Researcher: What is the target, and where on it does the binder sit?

Modeller: It is a glucuronosyltransferase from Parahaliea, possibly only one domain of it. Enzymes of this family transfer glucuronic acid from a nucleotide sugar to an acceptor. The site mixes helices and loops. Ile72, Phe76, Leu153, Val156 and Leu157 offer greasy surface, Tyr108 and Phe109 add aromatic rings, and Arg98, Asp99 and Asp37 bring charge. A loop from Val141 to Pro146 lies alongside.

Researcher: These are the starting sequences, the second being a 70-residue minibinder with three helices.

Target: MIFLTVGTQLPFDRLVATVDAYCAAHPGEEVFGQIGDGRYQPENFAAVPFLSATQCRSQFRRAELVIAHVGIGSIFTALEFAKPIVMMARLAQHSEHRDNHQEQTLRYFSRLQHCYPINDADQLADALVQARQHPEQRETVSRFAPETTLNALRKVLA
Starting binder: MSLKDLIMQELEDNYLDGEYFKPKNPEVKREVERLARKAYIVLSILKTEQDQLYAYDILKSIFEEILKNQ

This is the structural model for those sequences.
């Protein structure tokens, strides 16, 4: 099962349509999507607009692989659960974001193992093949915030 | 561009200028702006990118709690 998320901040019709076309061409693929309130309605996979935080983490846990927008929260959650992530940046030229700073985030995280960037719909199938060749690894990231993180937060936010 | 800079840009896009989470009045806006300045200080204290990512996850929740309850 593949989990698709576009995050909770903005719609991402281009990514949703990209995954829908992939599923139409690959009827054996099981995808579940959290797709926000965009205009595109997928025909080839089950989707909901929004999930609670608990529901969202459950989808990351059960998924073999994640397809996502370039959001640091989604990327970090995939890394926390040791799931490969295929990720697409929102672009200002498509009116998906006010600027192109997600491309900088995309480049930053593309250096990491298990993070697979795509720019266009025709790259999705190959990215999924690559992501599946490197399955989830054993735990390398704690699911709990380090005490150093908590101490900094307490000190500054007190 | 550092991870700290990327995190701050995303916090601002999502919680000051976002579509779904944004301040509805000037008092809430000032509170969110104050939290953003504190977020920058927290991220600047932390020495590893892994710590910065954990801090971001917690900070996200705090911003969302403020904006959900406005």
């Amino acid at each position: 099962m593949i989990f698709l998320t576009v995050g909770t901040q903005l719609p991402f019709d281009r990514l949703v349509a990209t995954v829908d076309a992939y599923c139409a061409a690959h009827p054996g693929e099981e995808v579940f999507g959290q797709i926000g309130d965009g205009r595109y309605q997928p025909e080839n996979f089950a989707a909901v607009p929004f999930l609670s935080a608990t529901q969202c983490r459950s989808q990351f846990r059960r998924a073999e692989l994640v397809i996502a927008h370039v959001g640091i929260g989604s990327i970090f959650t995939a890394l926390e659960f040791a799931k490969p992530i295929v990720m697409m940046a929102r672009l200002a030229q498509h009116s998906e974001h006010r600027d192109n700073h997600q491309e900088q985030t995309l480049r930053y995280f593309s250096r990491l193992q298990h993070c697979y960037p795509i720019n266009d719909a025709d790259q999705l199938a190959d990215a999924l093949v690559q992501a599946r060749q490197h399955p989830e690894q054993r735990e390398t990231v704690s699911r709990f915030a380090p005490e150093t993180t908590l101490n900094a937060l307490r000190k500054v936010l007190a | 561009m550092s991870l700290k800079d990327l995190i701050m840009q995303e916090l601002e896009d999502n919680y000051l200028d976002g579509e779904y989470f944004k301040p509805k009045n000037p008092e809430v806006k000032r509170e969110v702006e104050r939290l953003a300045r504190k977020a920058y200080i927290v991220l600047s204290i932390l020495k590893t990118e892994q710590d910065q990512l954990y801090a971001y996850d917690i900070l996200k929740s705090i911003f969302e709690e403020i904006l959900k309850n406005q």

Modeller: Structures and binding changes alike are computed predictions here, and no measurement has confirmed them. Each step is compared with the running best.

Researcher: The first step swaps the binder's glutamate 64 to arginine, on helix 3. What happens?

Modeller: It ranks level with the start, so glutamate stays. Glu64 only grazes the target's Gln9, and Arg64 finds no lasting partner. Reversing a charge probably matters little where the side chain has almost nothing to touch.

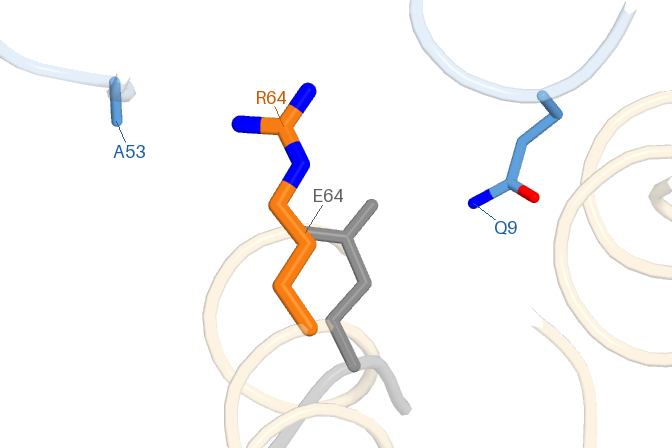
Glutamate 64 to arginine, with the old side chain in gray, the new one in orange and the target's Gln9 and Ala53 in blue. Dashes in these pictures mark polar contacts in a single prediction; the text counts only contacts that most of the models share.

Researcher: Now two swaps together: leucine 46 to tyrosine, in a loop, and aspartate 57 to glutamate, on helix 3.

Modeller: The pair ranks lower and is not kept. Leu46 rests on the target's Ala152, whereas Tyr46 moves to Thr149. Residue 57 touches Phe76 either way. Nearby, the binder's Asp51 loses its hydrogen bonds to Thr148 and Thr149, which may be part of the cost, though the pair can't be separated.

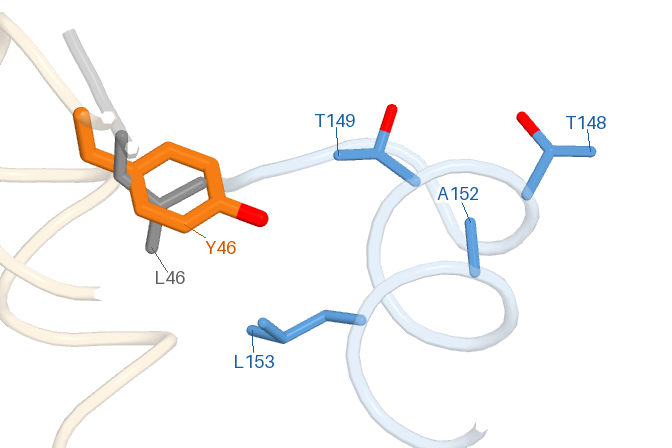
Leucine 46 to tyrosine, near the target's Thr148, Thr149, Ala152 and Leu153.

Researcher: What does alanine 36 to leucine do, on helix 2?

Modeller: It makes no real difference in rank, and alanine stays. Neither side chain has a lasting contact with the target, so the extra greasy bulk likely has nothing there to cover.

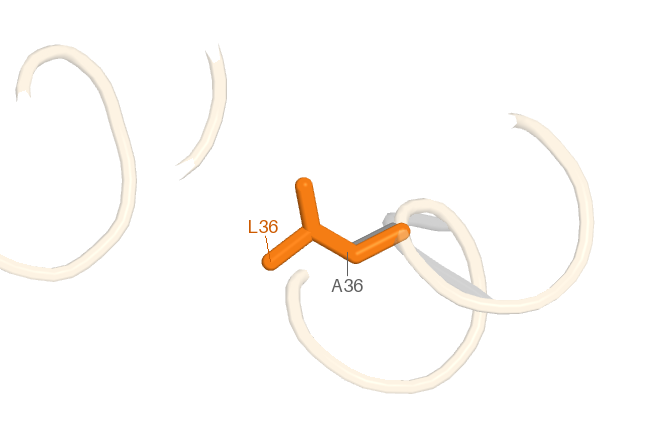
Alanine 36 to leucine, with no target residue close enough to be drawn.

Researcher: And leucine 59 to glutamine, on helix 3?

Modeller: That ranks far lower, and leucine stays. Leu59 sits against the target's Leu153. With Gln59 the model can't settle on a reliable placement, so there are no new contacts to read. A polar side chain is probably a poor match for a leucine.

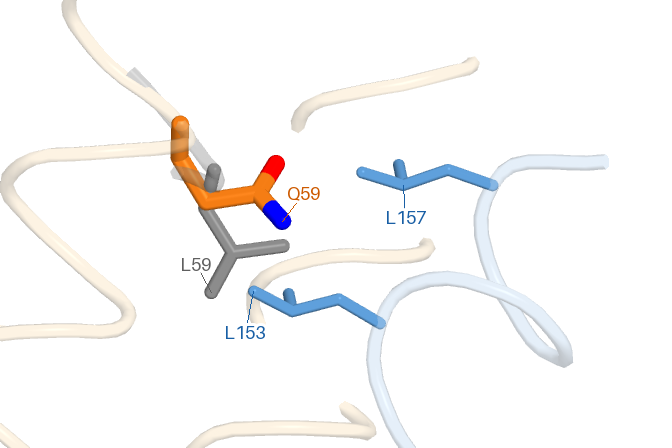
Leucine 59 to glutamine, near the target's Leu153 and Leu157.

Researcher: Take tyrosine 54 to histidine, also on helix 3.

Modeller: This one ranks higher and becomes the running best. Tyr54 lies among Phe76, Val141, Ser142, Phe144, Ala145, Pro146 and Thr149, and its side chain hydrogen-bonds to the backbone of Ser142. His54 keeps that bond and most of those neighbours, but gives up Thr149, which the binder's Leu46 now reaches. Histidine is a smaller aromatic that can still hydrogen-bond, which may suit this crowded spot, although the contacts alone don't prove it.

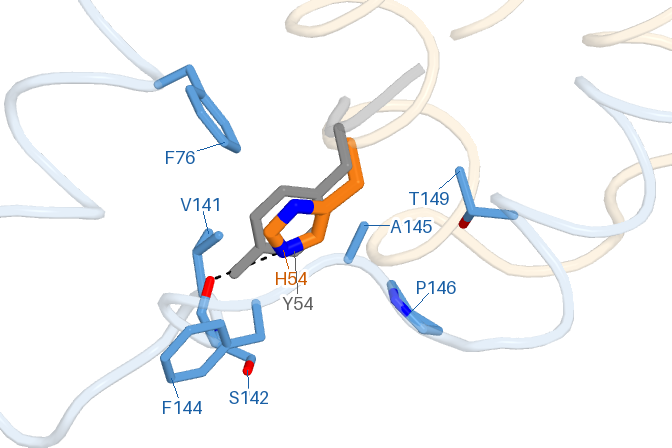
Tyrosine 54 to histidine, near the target's Phe76, Val141, Ser142, Phe144, Ala145, Pro146 and Thr149.

Researcher: Two swaps again: glutamate 10 to methionine, on helix 1, and aspartate 17 to glutamate, in the loop after it.

Modeller: Together they rank far lower, and neither is kept. Glu10 lies on the target's Gly71 and Ile72 and hydrogen-bonds to the backbone of Ile72 and Gly73. Asp17 forms a salt bridge with Arg98. The new pose is too uncertain to compare. Methionine can't replace glutamate's hydrogen bonds, which is a plausible reason, but the step doesn't isolate it.

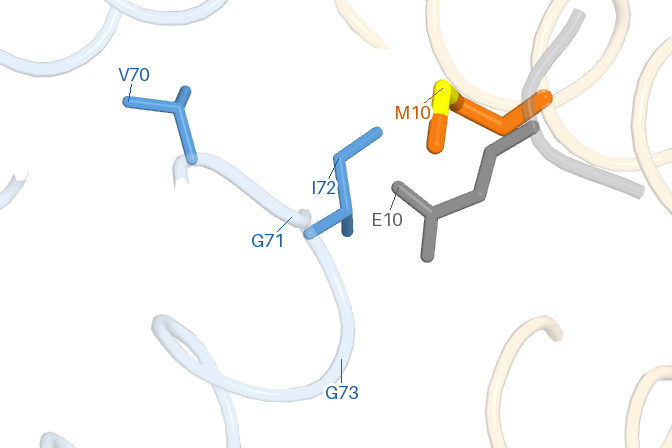
Glutamate 10 to methionine, near the target's Val70, Gly71, Ile72 and Gly73.

Researcher: On helix 3, glutamine 50 becomes aspartate and tyrosine 56 becomes phenylalanine.

Modeller: The pair ranks higher, and both are carried forward. Gln50 touches Val141 and hydrogen-bonds to the backbone of Ser142. Asp50 keeps both contacts and adds a hydrogen bond to the Ser142 side chain. Phe56 stays on Ile72, as Tyr56 did, and also meets Gly73. The fuller contact with Ser142 may help, but the gain belongs to the pair.

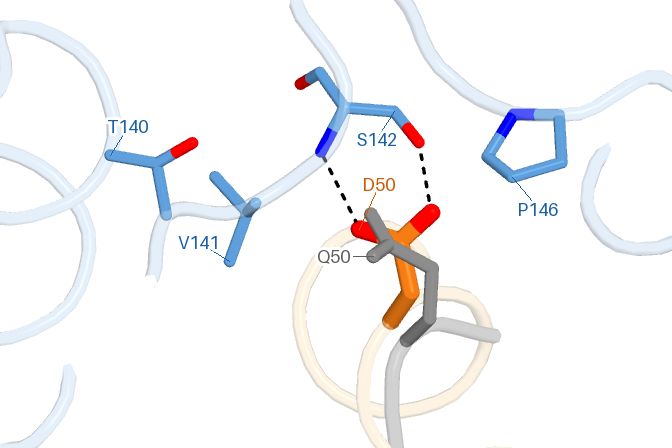
Glutamine 50 to aspartate, near the target's Thr140, Val141, Ser142 and Pro146.

Researcher: What about leucine 3 to serine, near the start of helix 1?

Modeller: It ranks far lower, so leucine stays. Leu3 nestles against the target's Tyr108 and Phe109, while the pose with Ser3 can't be trusted in detail. Serine is small and polar, so it probably covers those two rings poorly.

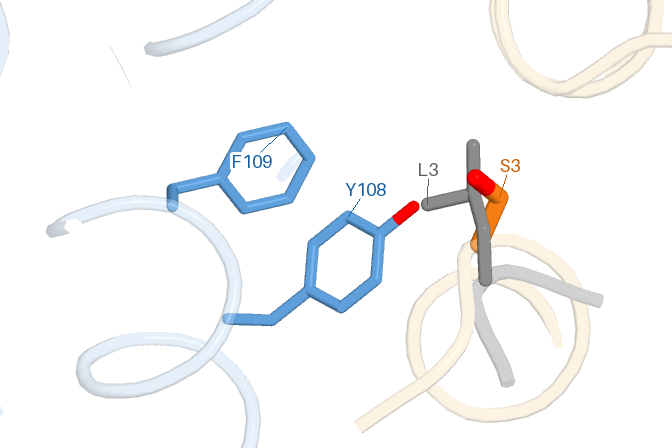
Leucine 3 to serine, laid onto the earlier design's pose, near the target's Tyr108 and Phe109.

Researcher: Further along helix 1, the binder's glutamine 9 goes to arginine.

Modeller: The swap ranks higher and joins the running best. Gln9 rests on the target's His101. Arg9 keeps that contact and gains a salt bridge with Asp99. A positive charge facing an acidic residue is the likely reason.

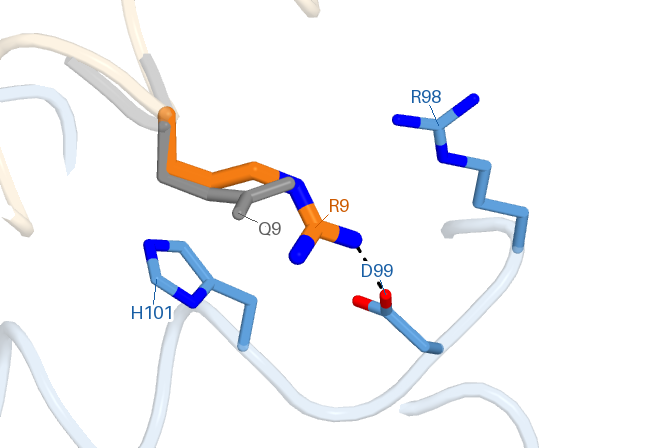
Glutamine 9 to arginine, near the target's Arg98, Asp99 and His101.

Researcher: Leucine 6 to valine, on the same helix?

Modeller: The rank barely moves, and leucine stays. Leu6 touches Gln104, Thr105 and Tyr108. Val6 keeps the last two and trades Gln104 for Ile72. Both side chains are greasy and similar in size, which probably explains the tie.

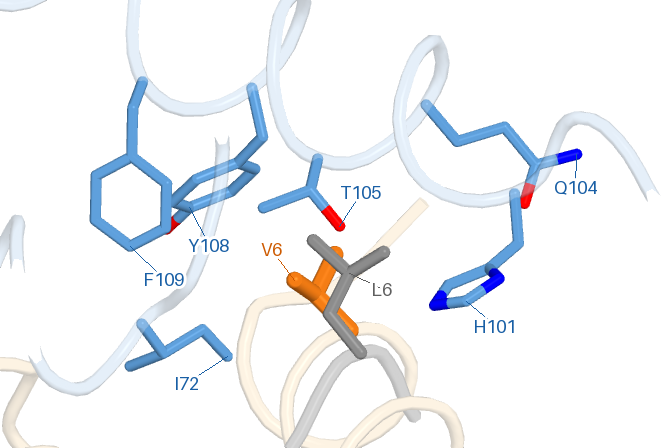
Leucine 6 to valine, near the target's Ile72, His101, Gln104, Thr105, Tyr108 and Phe109.

Researcher: Isoleucine 62 to lysine, towards the end of helix 3.

Modeller: It ranks far lower, and isoleucine stays. The local contacts explain little: Ile62 just brushes the target's Leu157, and Lys62 brushes Leu157 and Ala158. The larger change is at the binder's Asp50, which loses its contacts with Val141 and Ser142. Why a swap at 62 would do that is unclear.

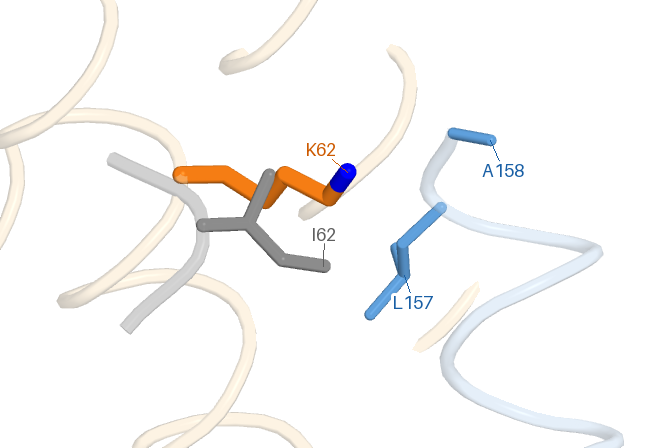
Isoleucine 62 to lysine, near the target's Leu157 and Ala158.

Researcher: Three swaps at once: leucine 3 to isoleucine, arginine 9 to leucine and leucine 53 to valine.

Modeller: The trio ranks far lower, and none is kept. In the running best, Leu3 covers Tyr108 and Phe109, Arg9 pairs with Asp99, and Leu53 sits on Phe76. The new pose is unreliable. Leu9 can't form a salt bridge, which may contribute, but the blame can't be divided among the three.

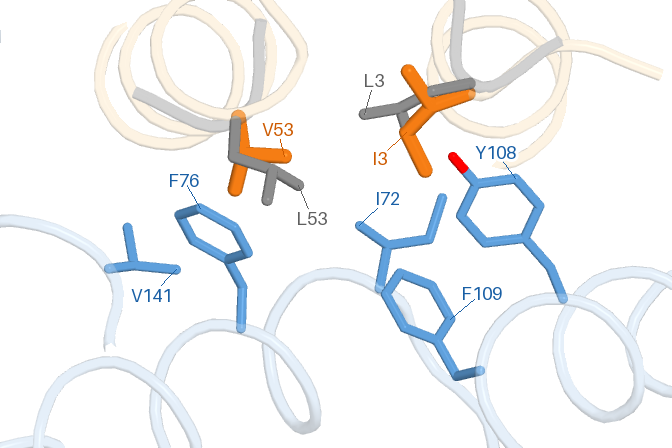
Leucine 3 to isoleucine and leucine 53 to valine, near the target's Ile72, Phe76, Tyr108, Phe109 and Val141.

Researcher: Aspartate 51 to asparagine, on helix 3?

Modeller: This ranks far lower, and aspartate stays. Asp51 hydrogen-bonds to Thr148 and Thr149 and touches Pro146. Asn51 keeps Pro146 and Thr149 but loses Thr148. The lost negative charge, the lost bond or both may be responsible.

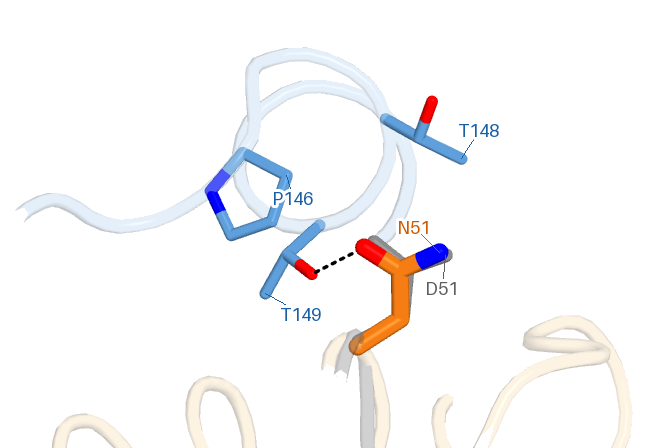
Aspartate 51 to asparagine, near the target's Pro146, Thr148 and Thr149.

Researcher: Another three: aspartate 17 to glutamate, glutamate 19 to histidine and aspartate 51 to glutamate.

Modeller: This set ranks higher, and all three are carried forward. Glu17 keeps the salt bridge with Arg98. Glu19 only skims the target's loop, whereas His19 settles on Leu10 and hydrogen-bonds to Asp37. Glu51 still reaches Pro146 and Thr148, and its backbone still bonds to Thr149. Replacing an acid with histidine beside Asp37 plausibly eases repulsion, but the credit is shared.

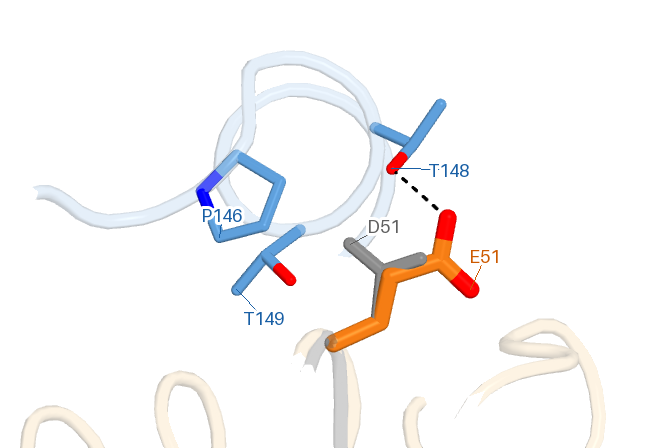
Aspartate 51 to glutamate, near the target's Pro146, Thr148 and Thr149.

Researcher: Phenylalanine 21 to proline, in a loop, with leucine 35 to serine on helix 2.

Modeller: The pair ranks lower and is dropped. Phe21 lies on the target's Gln9, and Pro21 loses it. Leu35 has only a faint touch on Leu157, and Ser35 has none. The binder's Tyr20 also lets go of Thr8 and Leu10. Less contact surface is a likely cause, with neither swap singled out.

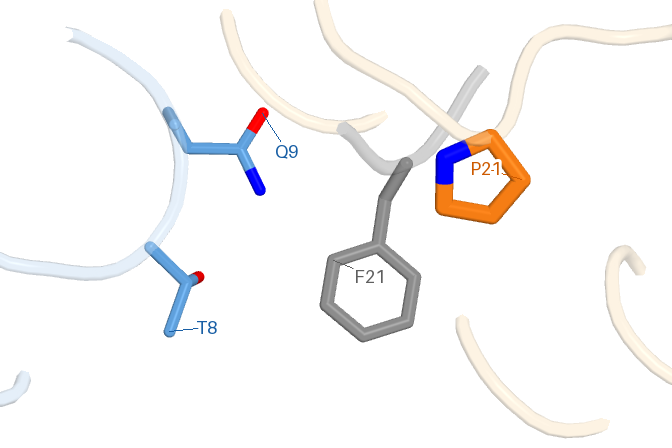
Phenylalanine 21 to proline, near the target's Thr8 and Gln9.

Researcher: Leucine 46 to methionine, with glutamate 51 to aspartate.

Modeller: They rank far lower together, and neither is kept. Met46 holds Thr149 but drops Ala152, while Asp51 loses its firm hold on Pro146, Thr148 and Thr149. That weaker grip may matter, yet aspartate served at 51 in earlier running bests, so it isn't a bad choice in every setting.

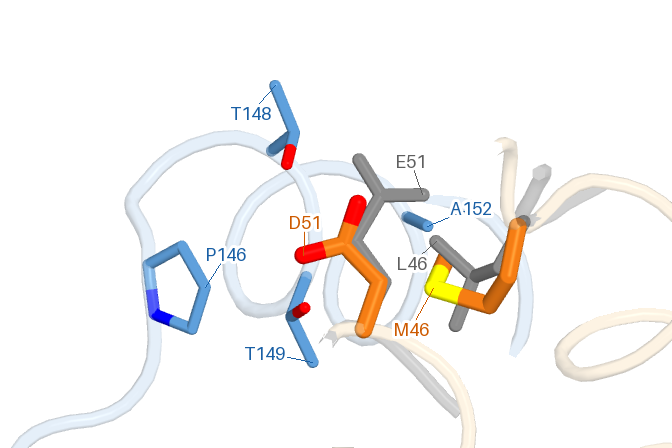
Leucine 46 to methionine and glutamate 51 to aspartate, near the target's Pro146, Thr148, Thr149 and Ala152.

Researcher: Which design stands at the end?

Modeller: The one from the step that brings in Glu17, His19 and Glu51. It also carries Arg9, Asp50, His54 and Phe56, and it is predicted to rank far higher than the start.

Final binder: MSLKDLIMRELEDNYLEGHYFKPKNPEVKREVERLARKAYIVLSILKTEDEQLHAFDILKSIFEEILKNQ

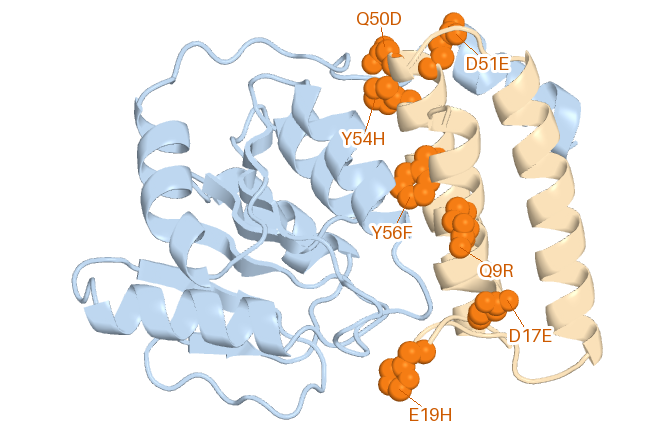
The whole final complex, with the target in pale blue, the binder in pale orange and the side chains that differ from the start as orange spheres.

Researcher: So what does this target want from a binder?

Modeller: The predictions favor greasy side chains at 3 and 59, facing Tyr108 and Phe109 and Leu153 respectively; a polar swap at either ranks far lower. Position 6 accepts leucine or valine. Arginine suits 9, opposite Asp99, and histidine suits 54, beside Ser142 and Pro146.

An acid looks right at 51, near Thr148, since asparagine alone ranks far lower; whether aspartate or glutamate is better depends on its surroundings. Aspartate at 50, phenylalanine at 56, glutamate at 17 and histidine at 19 are supported only as parts of groups. Keeping Glu10, Leu46 and Phe21 is prudent, though their swaps were never tested alone.

Avoid lysine at 62, even though the contacts don't show why. Positions 36 and 64 hardly touch the target, and the single swaps tried there change little.